The target is the bacterial copper chaperone CopZ.

Target sequence: MEKVKLNVKGMSCQHCVKAVESALEAIDGVSSVKVKLSSGTAVVLYDGAKTNVGALKAAINAQGYQAE

Starting antibody Fv, numbered sequentially along each chain: VH: QVQLVQSGAEVKKPGASVKVSCKASGYSLDTSAISWVRQAPGQGIEWMGWIFSKYDYANYAQKVQGRVTMTTDRSTSTAYMDLRSLRSDDTAVYYCARWVFPPPDSYDPEKYRQVWGQGTTVTVSS VL: DVVMTQSPLSLPVTLGQPASISCRSSQSVVLGGGVNRLNWFQQRPGQSPRRLIYKASIRDSGVPDRFSGSGSGTDFTLKISRVEAEDVGFYYCMQEKRLRVTFGGGTKVEIK

Predicted complex (target, then binder):
């Protein structure tokens, strides 16, 4: 299991957090997601054999937010 | 002005490869995905995949998985779609598009404008 | 992958009358927070596609208000309140819930 903390720019509300969490949780290999609106961060635990950071960032971007 | 300009028409034989270019101007490739679709004569739109230049990540449609590679060259602001082992049913107009997703909690029409290339006709015939 | 099924495939409409196009997905296209990842595209003869509607119901920039989208989950509708001559062409629904995008088969709108 690998862990990454991503900076997520542009979130301003709690339903935005749920959209990002749902998108990340839907990726095969993701075991947990915690998104914090106040810090603009997403902490993701994932199986590096099944997915990677590029896929996680792409999923966040597909919700209309920038991942760094 | 945000603009996508594609390479010219191509005629290929079955078994060959084609590489279509899509040059972006007026914005950075790092700010959005480039999506590729195609449309066979008289048919609907088929999504082929997209590439997120900033993340060096591409995702392909199942039907073309294994035959397609999408890349970018940031120094020339150009996206590429390379389709290999061509068959007659790959004959289509191929489009690139700047694919933007307005966030749920804010929207600016000009910032999230979707832009399409003019299309590239690829004909595969023996 | 999510299969998108449109009906009707061909829709002849009298000028000035309403048109309605249905799209059904094989799976829900709703993400957490209630966001429908469903788009509608227009393609006029000889042109590149143009996005009309995103998030099931929000008109894209420059889209006339005679176009409206509705629906949730698996069932969606595009309506044109009064069809004009420039509305002739093909209309496609498209889902982007996952990174793998799929389009409906299209609906041809024409003036009868």
């Amino acid at each position: 299991m690998e862990k990454v903390k991503l900076n997520v720019k542009g979130m301003s509300c709690q339903h935005c957090v749920k959209a990002v969490e749902s998108a990340l949780e839907a990726i095969d290999g993701v075991s947990s997601v915690k998104v914090k609106l106040s810090s603009g961060t997403a902490v993701v635990l994932y199986d590096g054999a099944k997915t990677n950071v590029g896929a996680l960032k792409a999923a966040i971007n597909a919700q209309g937010y920038q991942a760094e | 002005q945000v603009q996508l300009v594609q390479s010219g028409a191509e005629v290929k034989k079955p078994g060959a490869s084609v590489k279509v270019s899509c040059k972006a101007s007026g914005y950075s490739l790092d700010t959005s995905a480039i999506s590729w679709v195609r449309q066979a004569p008289g048919q609907g739109i088929e999504w082929m995949g997209w590439i997120f230049s900033k993340y060096d990540y591409a995702n392909y449609a199942q039907k073309v998985q294994g035959r397609v590679t999408m890349t970018t060259d940031r120094s020339t602001s150009t996206a590429y779609m390379d389709l290999r082992s061509l068959r007659s049913d790959d004959t289509a107009v191929y489009y690139c598009a700047r694919w933007v997703f307005p966030p749920p909690d804010s929207y600016d029409p000009e910032k999230y404008r979707q832009v399409w290339g003019q299309g590239t006709t690829v004909t595969v015939s023996s | 992958d999510v299969v998108m099924t449109q009906s009707p495939l061909s829709l002849p409409v009298t000028l000035g009358q309403p048109a309605s196009i249905s799209c059904r997905s094989s799976q829900s296209v709703v993400l957490g927070g209630g966001v429908n990842r469903l788009n509608w595209f227009q393609q006029r003869p000889g042109q590149s596609p143009r996005r009309l509607i995103y998030k099931a119901s929000i008109r894209d920039s420059g889209v006339p208000d005679r176009f409206s989208g509705s629906g949730s989950g698996t069932d969606f509708t595009l309506k044109i309140s009064r069809v004009e001559a420039e509305d002739v062409g093909f209309y496609y629904c498209m889902q982007e819930k996952r990174l793998r995008v799929t389009f409906g088969g299209g609906t041809k709108v024409e003036i009868k």

Every structure and every effect on binding described here is a computational prediction, not a measurement.

## Round 1: Heavy 55 and light 99

Are heavy Tyr55 to Asp and light Leu99 to Lys together expected to raise or lower affinity?

Result: They are expected to lower it sharply. Heavy Tyr55 lies against CopZ's Lys57, Ala58, Asn61 and Ala67 and hydrogen-bonds to the Ala67 backbone, while light Leu99 covers target Ala59. The variant has no reliable binding pose. Charged groups probably suit this alanine-rich surface poorly, though either swap could be responsible.

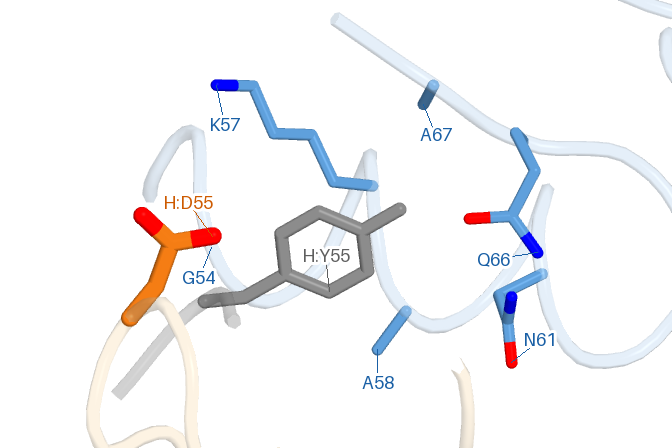
Heavy Tyr55 (gray) to Asp (orange), overlaid on the earlier pose, with target residues including Lys57, Ala58 and Asn61 in blue. The close-ups each come from a single predicted structure, whose polar contacts are dashed; a bond that most other predictions lack is treated as absent in the text.

## Round 2: Heavy 57 and 103

Compared with the starting design, do heavy Tyr57 to Leu and heavy Pro103 to Thr make a tighter or looser binder?

Result: A much looser one is predicted. Before the swaps, heavy Tyr57 covers target Gly54, Ala55 and Ala58, and heavy Pro103 meets target Gly64 and Tyr65. Afterward, the antibody cannot be placed with confidence. Either ring may supply a fit that its replacement lacks.

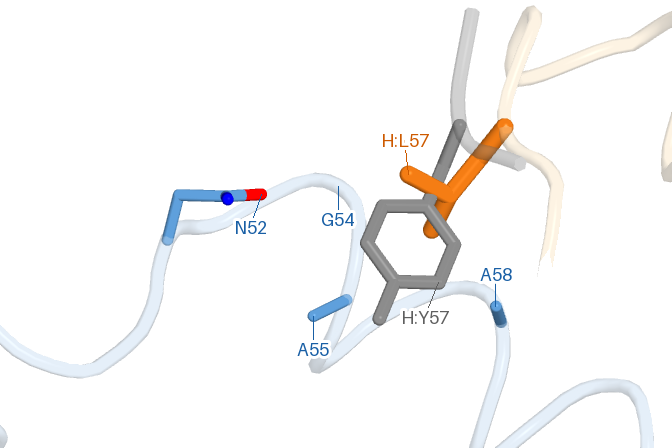
Heavy Tyr57 to Leu, with target Asn52, Gly54, Ala55 and Ala58.

## Round 3: Light 33 and 98

With light Gly33 to Asn and light Arg98 to Ala, is binding better, worse or the same?

Result: Predicted binding is far worse. Light Gly33 only grazes target His15 and Lys18, as light Arg98 does target Ala26, yet the variant has no dependable pose. Such faint contacts do not explain the loss, although the loop may need glycine's backbone freedom.

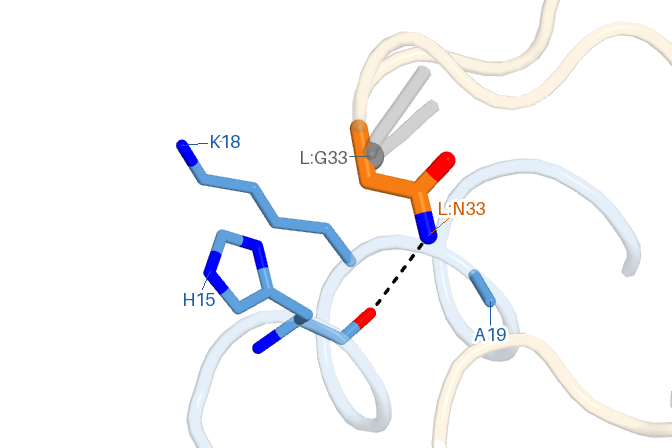
Light Gly33 to Asn, with target His15, Lys18 and Ala19.

## Round 4: Light 37

Should we worry about what light Arg37 to Lys does to binding?

Result: No, binding is predicted to improve. Lysine keeps both the positive charge and the hydrogen bond to the backbone of target Ala62, and elsewhere heavy Pro104 gains contact with target Cys16. The smaller side chain may let the loops settle more comfortably. This becomes the best design so far.

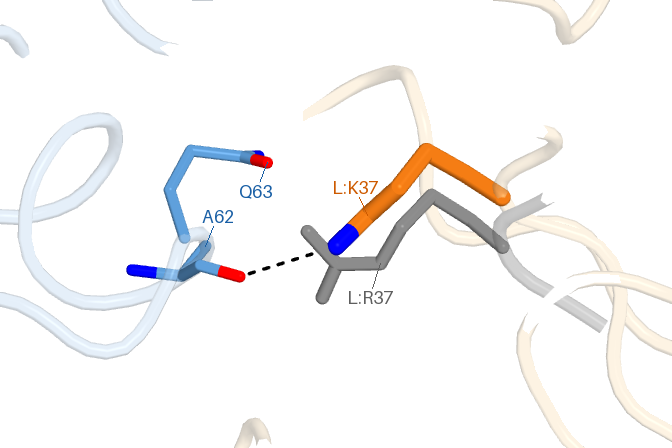
Light Arg37 to Lys, with target Ala62 and Gln63.

## Round 5: Heavy 103

Is heavy Pro103 to Tyr expected to enhance or reduce affinity?

Result: Neither, as predicted affinity stays about level. Tyrosine rests on the same target loop residues as proline, Gly64 and Tyr65. Nearby, heavy Pro104 loses contact with target Cys16 and Tyr65, and heavy Asp105 with target Cys13. Those losses may offset any benefit of the larger ring, and the swap is not kept.

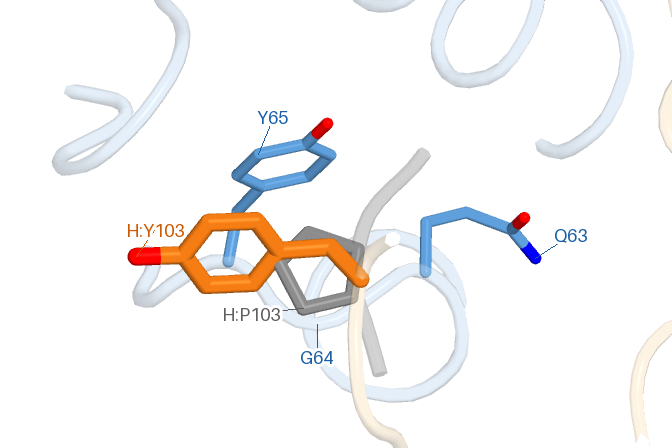
Heavy Pro103 to Tyr, with target Gln63, Gly64 and Tyr65.

## Round 6: Heavy 103 and 107

Relative to the best design so far, do heavy Pro103 to Ile and heavy Tyr107 to Pro tighten or loosen binding?

Result: They are predicted to tighten it, and both carry forward. Isoleucine takes over the contact with target Gly64 and Tyr65, while heavy position 107 has no lasting contact before or after. Light Val35 now meets target Ala19, but heavy Pro104 leaves target Cys16 and Tyr65, and heavy Asp105 loses its hydrogen bond to the target Ser12 backbone. The gain could reflect isoleucine's branched shape or proline stiffening CDR-H3, the third heavy-chain binding loop.

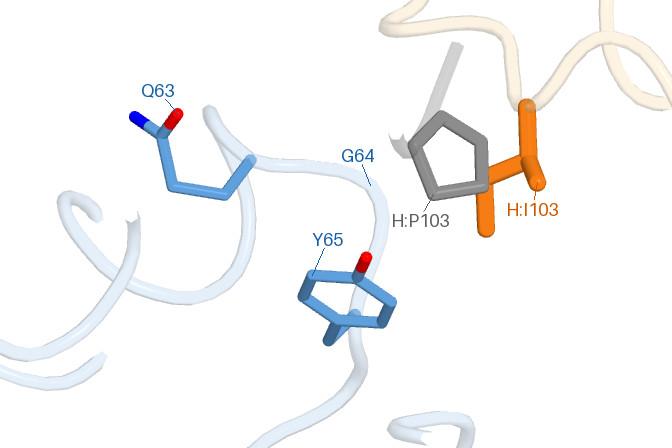
Heavy Pro103 to Ile, with target Gln63, Gly64 and Tyr65.

## Round 7: Heavy 55 and 57

Do heavy Tyr55 to Trp and heavy Tyr57 to Phe leave binding better, worse or unchanged?

Result: Much worse, by prediction. Tryptophan still lies along the target helix but lacks the hydrogen bonds that heavy Tyr55 makes to target Gln66 and the Ala67 backbone. Phenylalanine preserves the contacts with target Gly54, Ala55 and Ala58, while heavy Phe101 loses target Asn61. The missing hydrogen bonds are a plausible cause, though neither swap is tested alone.

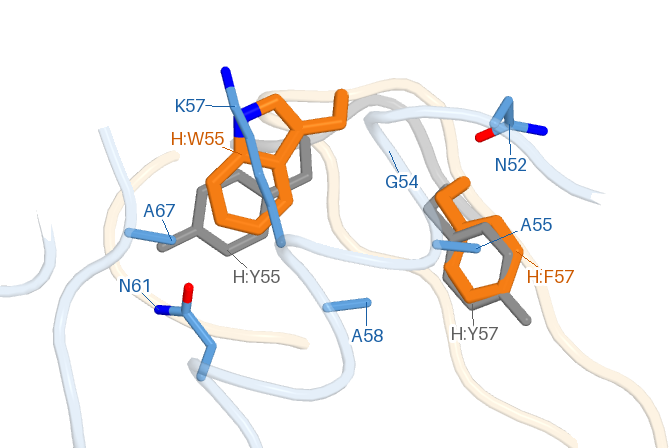
Heavy Tyr55 to Trp and heavy Tyr57 to Phe, with target residues including Gly54, Ala58, Asn61 and Ala67.

## Round 8: Light 31

Is light Leu31 to Asp a reason to worry about binding?

Result: Yes, binding is predicted to weaken. Leucine sits against Ala19, Ser22 and Ala23 on a target helix, whereas aspartate only brushes target Ala19 and Gln63. Light Gly32 and Lys37 also lose their hydrogen bonds to the backbones of target Ala19 and Ala62, respectively, and light Val35 slips off Ala19. A short, charged side chain probably prefers water to this largely nonpolar patch, unsettling the loop.

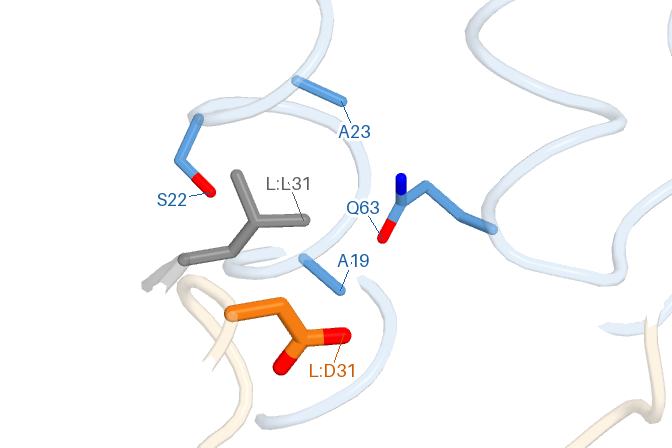
Light Leu31 to Asp, with target Ala19, Ser22, Ala23 and Gln63.

## Round 9: Heavy 52

Should we expect heavy Phe52 to Val to raise or lower affinity?

Result: A large drop is expected. The phenylalanine ring presses against target Ala58 and Asn61, which valine hardly reaches, and light Val35 loses its contact with target Ala19. Since this swap comes alone, it suggests that being hydrophobic is not enough here: the side chain also needs reach.

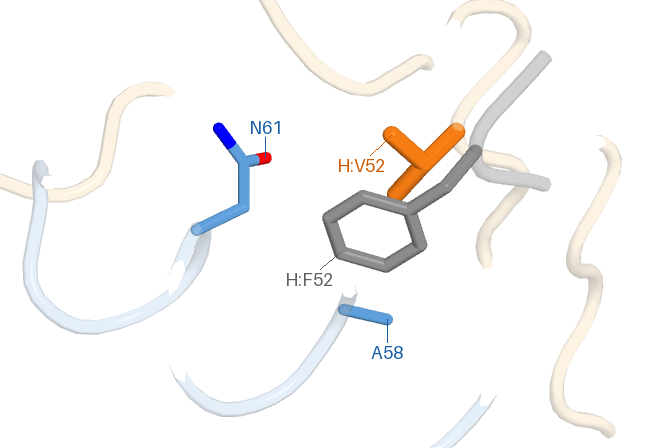
Heavy Phe52 to Val, with target Ala58 and Asn61.

## Round 10: Heavy 55 and 57

Is the variant with heavy Tyr55 to Phe and heavy Tyr57 to Ala a tighter or looser binder than the best design so far?

Result: It is predicted to be far looser, and no trustworthy pose emerges. Phenylalanine lacks the hydroxyl that heavy Tyr55 can offer to target Gln66 and the Ala67 backbone, and alanine removes the ring covering target Gly54, Ala55 and Ala58. Either loss, or both, could account for the drop.

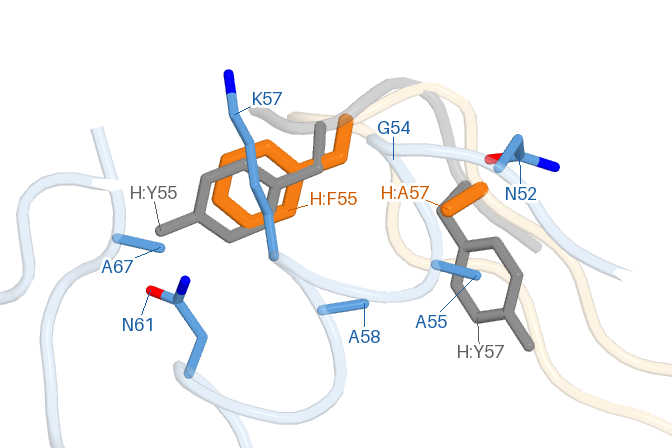
Heavy Tyr55 to Phe and heavy Tyr57 to Ala, with target residues including Gly54, Ala55, Ala58 and Ala67.

## Round 11: Heavy 54 and light 30

Is binding better, worse or the same with heavy Lys54 to Arg and light Val30 to Leu?

Result: Predicted binding is better, and both swaps join the best design so far. Heavy Lys54 hydrogen-bonds to target Gln66, whereas arginine only skims the strand from Gln66 to Glu68. Light position 30 has no persistent contact either way. Heavy Tyr55 regains its packing against target Ala67, while light Lys37 loses a hydrogen bond to target Gln63. A better-seated tyrosine may help, but the contacts give no clear explanation.

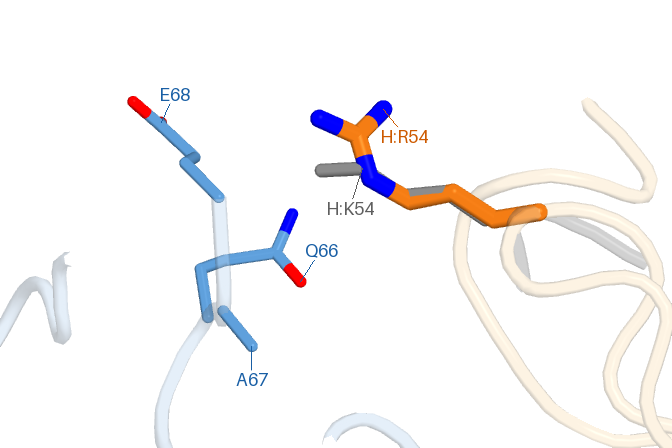
Heavy Lys54 to Arg, with target Gln66, Ala67 and Glu68.

## Round 12: Heavy 55 and light 99

Should we be concerned about binding with heavy Tyr55 to Lys and light Leu99 to Ile?

Result: Yes, it is predicted to worsen greatly. Heavy Tyr55 bridges the target helix around Ala58 and the strand at Gln66 and Ala67, while light Leu99 covers target Ala55, Ala58 and Ala59. The variant's placement is too uncertain to assign contacts. Flexible, charged lysine seems a poor substitute for a flat ring, though isoleucine's different branching may also matter.

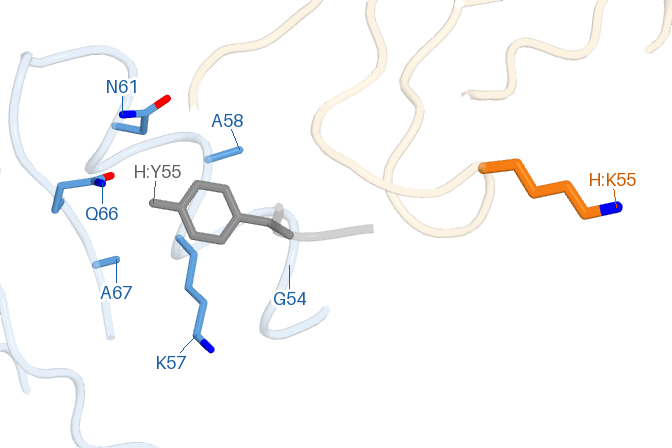
Heavy Tyr55 to Lys, overlaid on the earlier pose, with target residues including Lys57, Ala58, Gln66 and Ala67.

## Round 13: Heavy 107 and light 35

Are heavy Pro107 to Asp and light Val35 to Ile expected to enhance or reduce affinity?

Result: They are expected to reduce it substantially. Heavy position 107 still makes no stable contact with CopZ. Light Val35 grazes target Ala19 and Gln63, whereas isoleucine leans on target His15, and heavy Tyr55 loses touch with target Gly54. The contacts alone do not account for so large a drop; losing proline's restraint on the loop is one possibility.

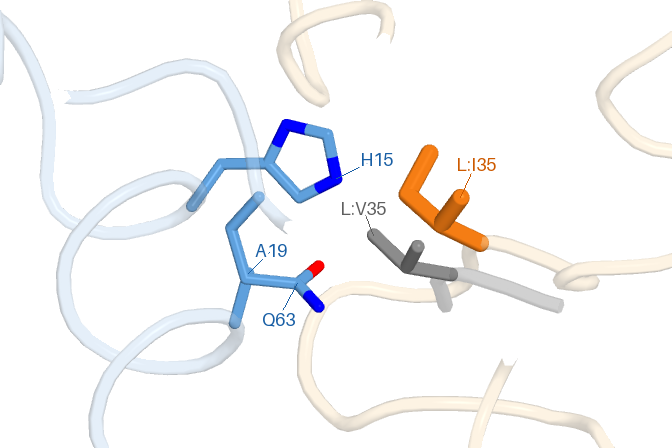
Light Val35 to Ile, with target His15, Ala19 and Gln63.

## Round 14: Light 99

Does light Leu99 to Met give tighter or looser binding than the best design so far?

Result: Neither, since computed binding is about the same. Leucine covers target Ala55, Ala58 and Ala59, and methionine shifts along the helix to Ala58, Ala59 and Ala62. Trading one alanine for another appears to be an even exchange for a flexible, nonpolar side chain. Leucine stays.

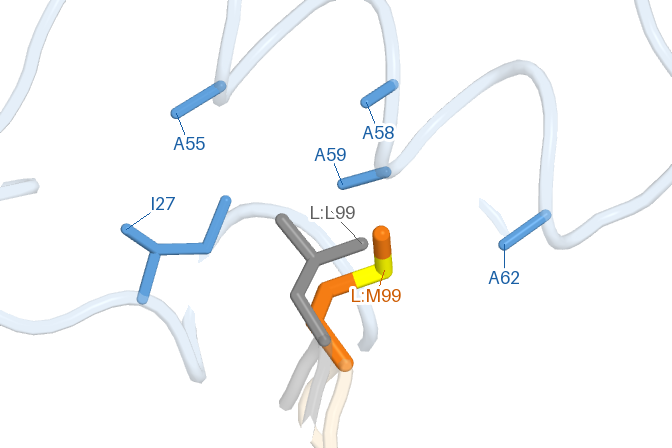
Light Leu99 to Met, with target Ile27, Ala55, Ala58, Ala59 and Ala62.

## Round 15: Light 33 and 99

Do light Gly33 to Ser and light Leu99 to Phe make binding better, worse or no different?

Result: Modelled binding is far worse. Where glycine makes only glancing contact, serine rests on target Lys18 and forms a backbone hydrogen bond to target Ser22, but light Gly32 loses its own bond to Ser22. Phenylalanine gives up leucine's alanine patch and finds no consistent contact. The ring may be too bulky, although replacing light Gly33 also accompanies the loss in round 3.

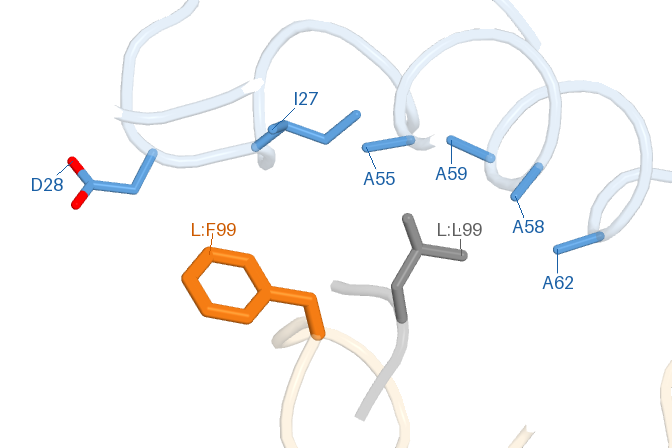
Light Leu99 to Phe, with target residues including Ala55, Ala58 and Ala59.

## Round 16: Heavy 103 and light 31

Should we worry about binding after heavy Ile103 to Leu and light Leu31 to Met?

Result: Yes, a large loss is predicted. Each new side chain keeps the same target partners: Gly64 and Tyr65 for heavy 103, Ser22 and Ala23 for light 31. Farther away, heavy Tyr55 loses packing against target Gly54 and Ala67, and light Leu99 against target Ala55. A small change of shape at either site may shift how the whole antibody sits.

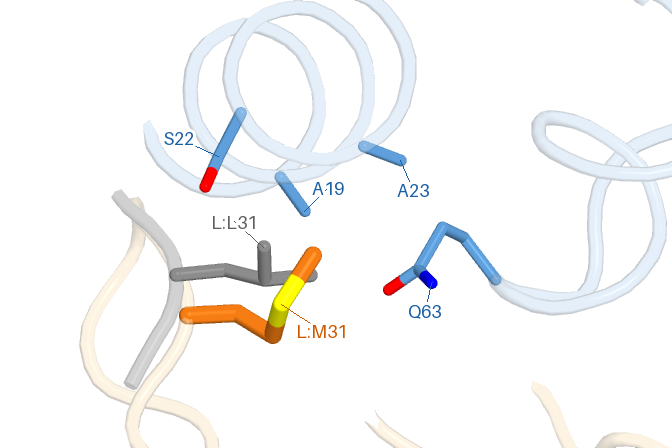
Light Leu31 to Met, with target Ala19, Ser22, Ala23 and Gln63.

## What CopZ wants from a binder

The best design overall comes from round 11 and is predicted to bind far better than the start. It carries heavy Lys54 to Arg, Pro103 to Ile and Tyr107 to Pro, plus light Val30 to Leu and Arg37 to Lys.

Final design: VH: QVQLVQSGAEVKKPGASVKVSCKASGYSLDTSAISWVRQAPGQGIEWMGWIFSRYDYANYAQKVQGRVTMTTDRSTSTAYMDLRSLRSDDTAVYYCARWVFPIPDSPDPEKYRQVWGQGTTVTVSS VL: DVVMTQSPLSLPVTLGQPASISCRSSQSVLLGGGVNKLNWFQQRPGQSPRRLIYKASIRDSGVPDRFSGSGSGTDFTLKISRVEAEDVGFYYCMQEKRLRVTFGGGTKVEIK

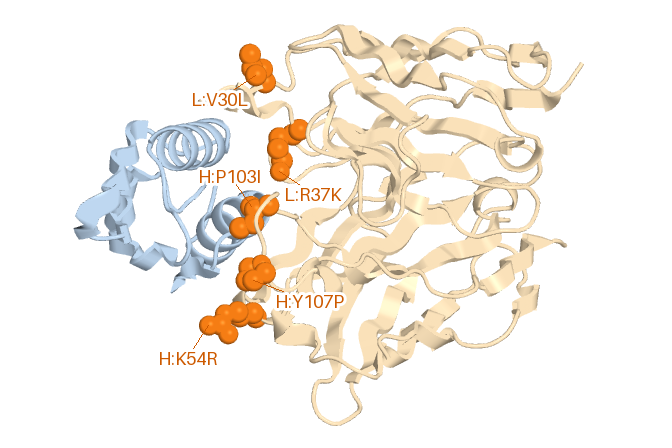
The final complex, with CopZ in pale blue, the antibody in pale orange and side chains that differ from the start as orange spheres.

The predictions favor aromatic rings over the small residues of the target helix around Ala58, supplied by heavy Phe52, Tyr55 and Tyr57, with heavy Phe101 on target Ala62. Heavy Tyr55 also hydrogen-bonds to the neighboring target strand, and every variant replacing it fares much worse, though always alongside a second swap.

Around those rings, they favor medium-sized nonpolar side chains: leucine or methionine at light 99, leucine at light 31, and isoleucine at heavy 103 paired with proline at heavy 107. Hydrogen bonds come from light Gly32 to target Ser22, light Arg98 to the target Ala26 backbone, and light Lys37 to the target Ala62 backbone. That lysine is the only gain traced to a single swap.

The clearest things to avoid are shrinking heavy Phe52 and putting a negative charge at light 31. Paired swaps also argue, less directly, against a charge or a bulky ring at light 99 and against replacing light Gly33 or the tyrosines at heavy 55 and 57.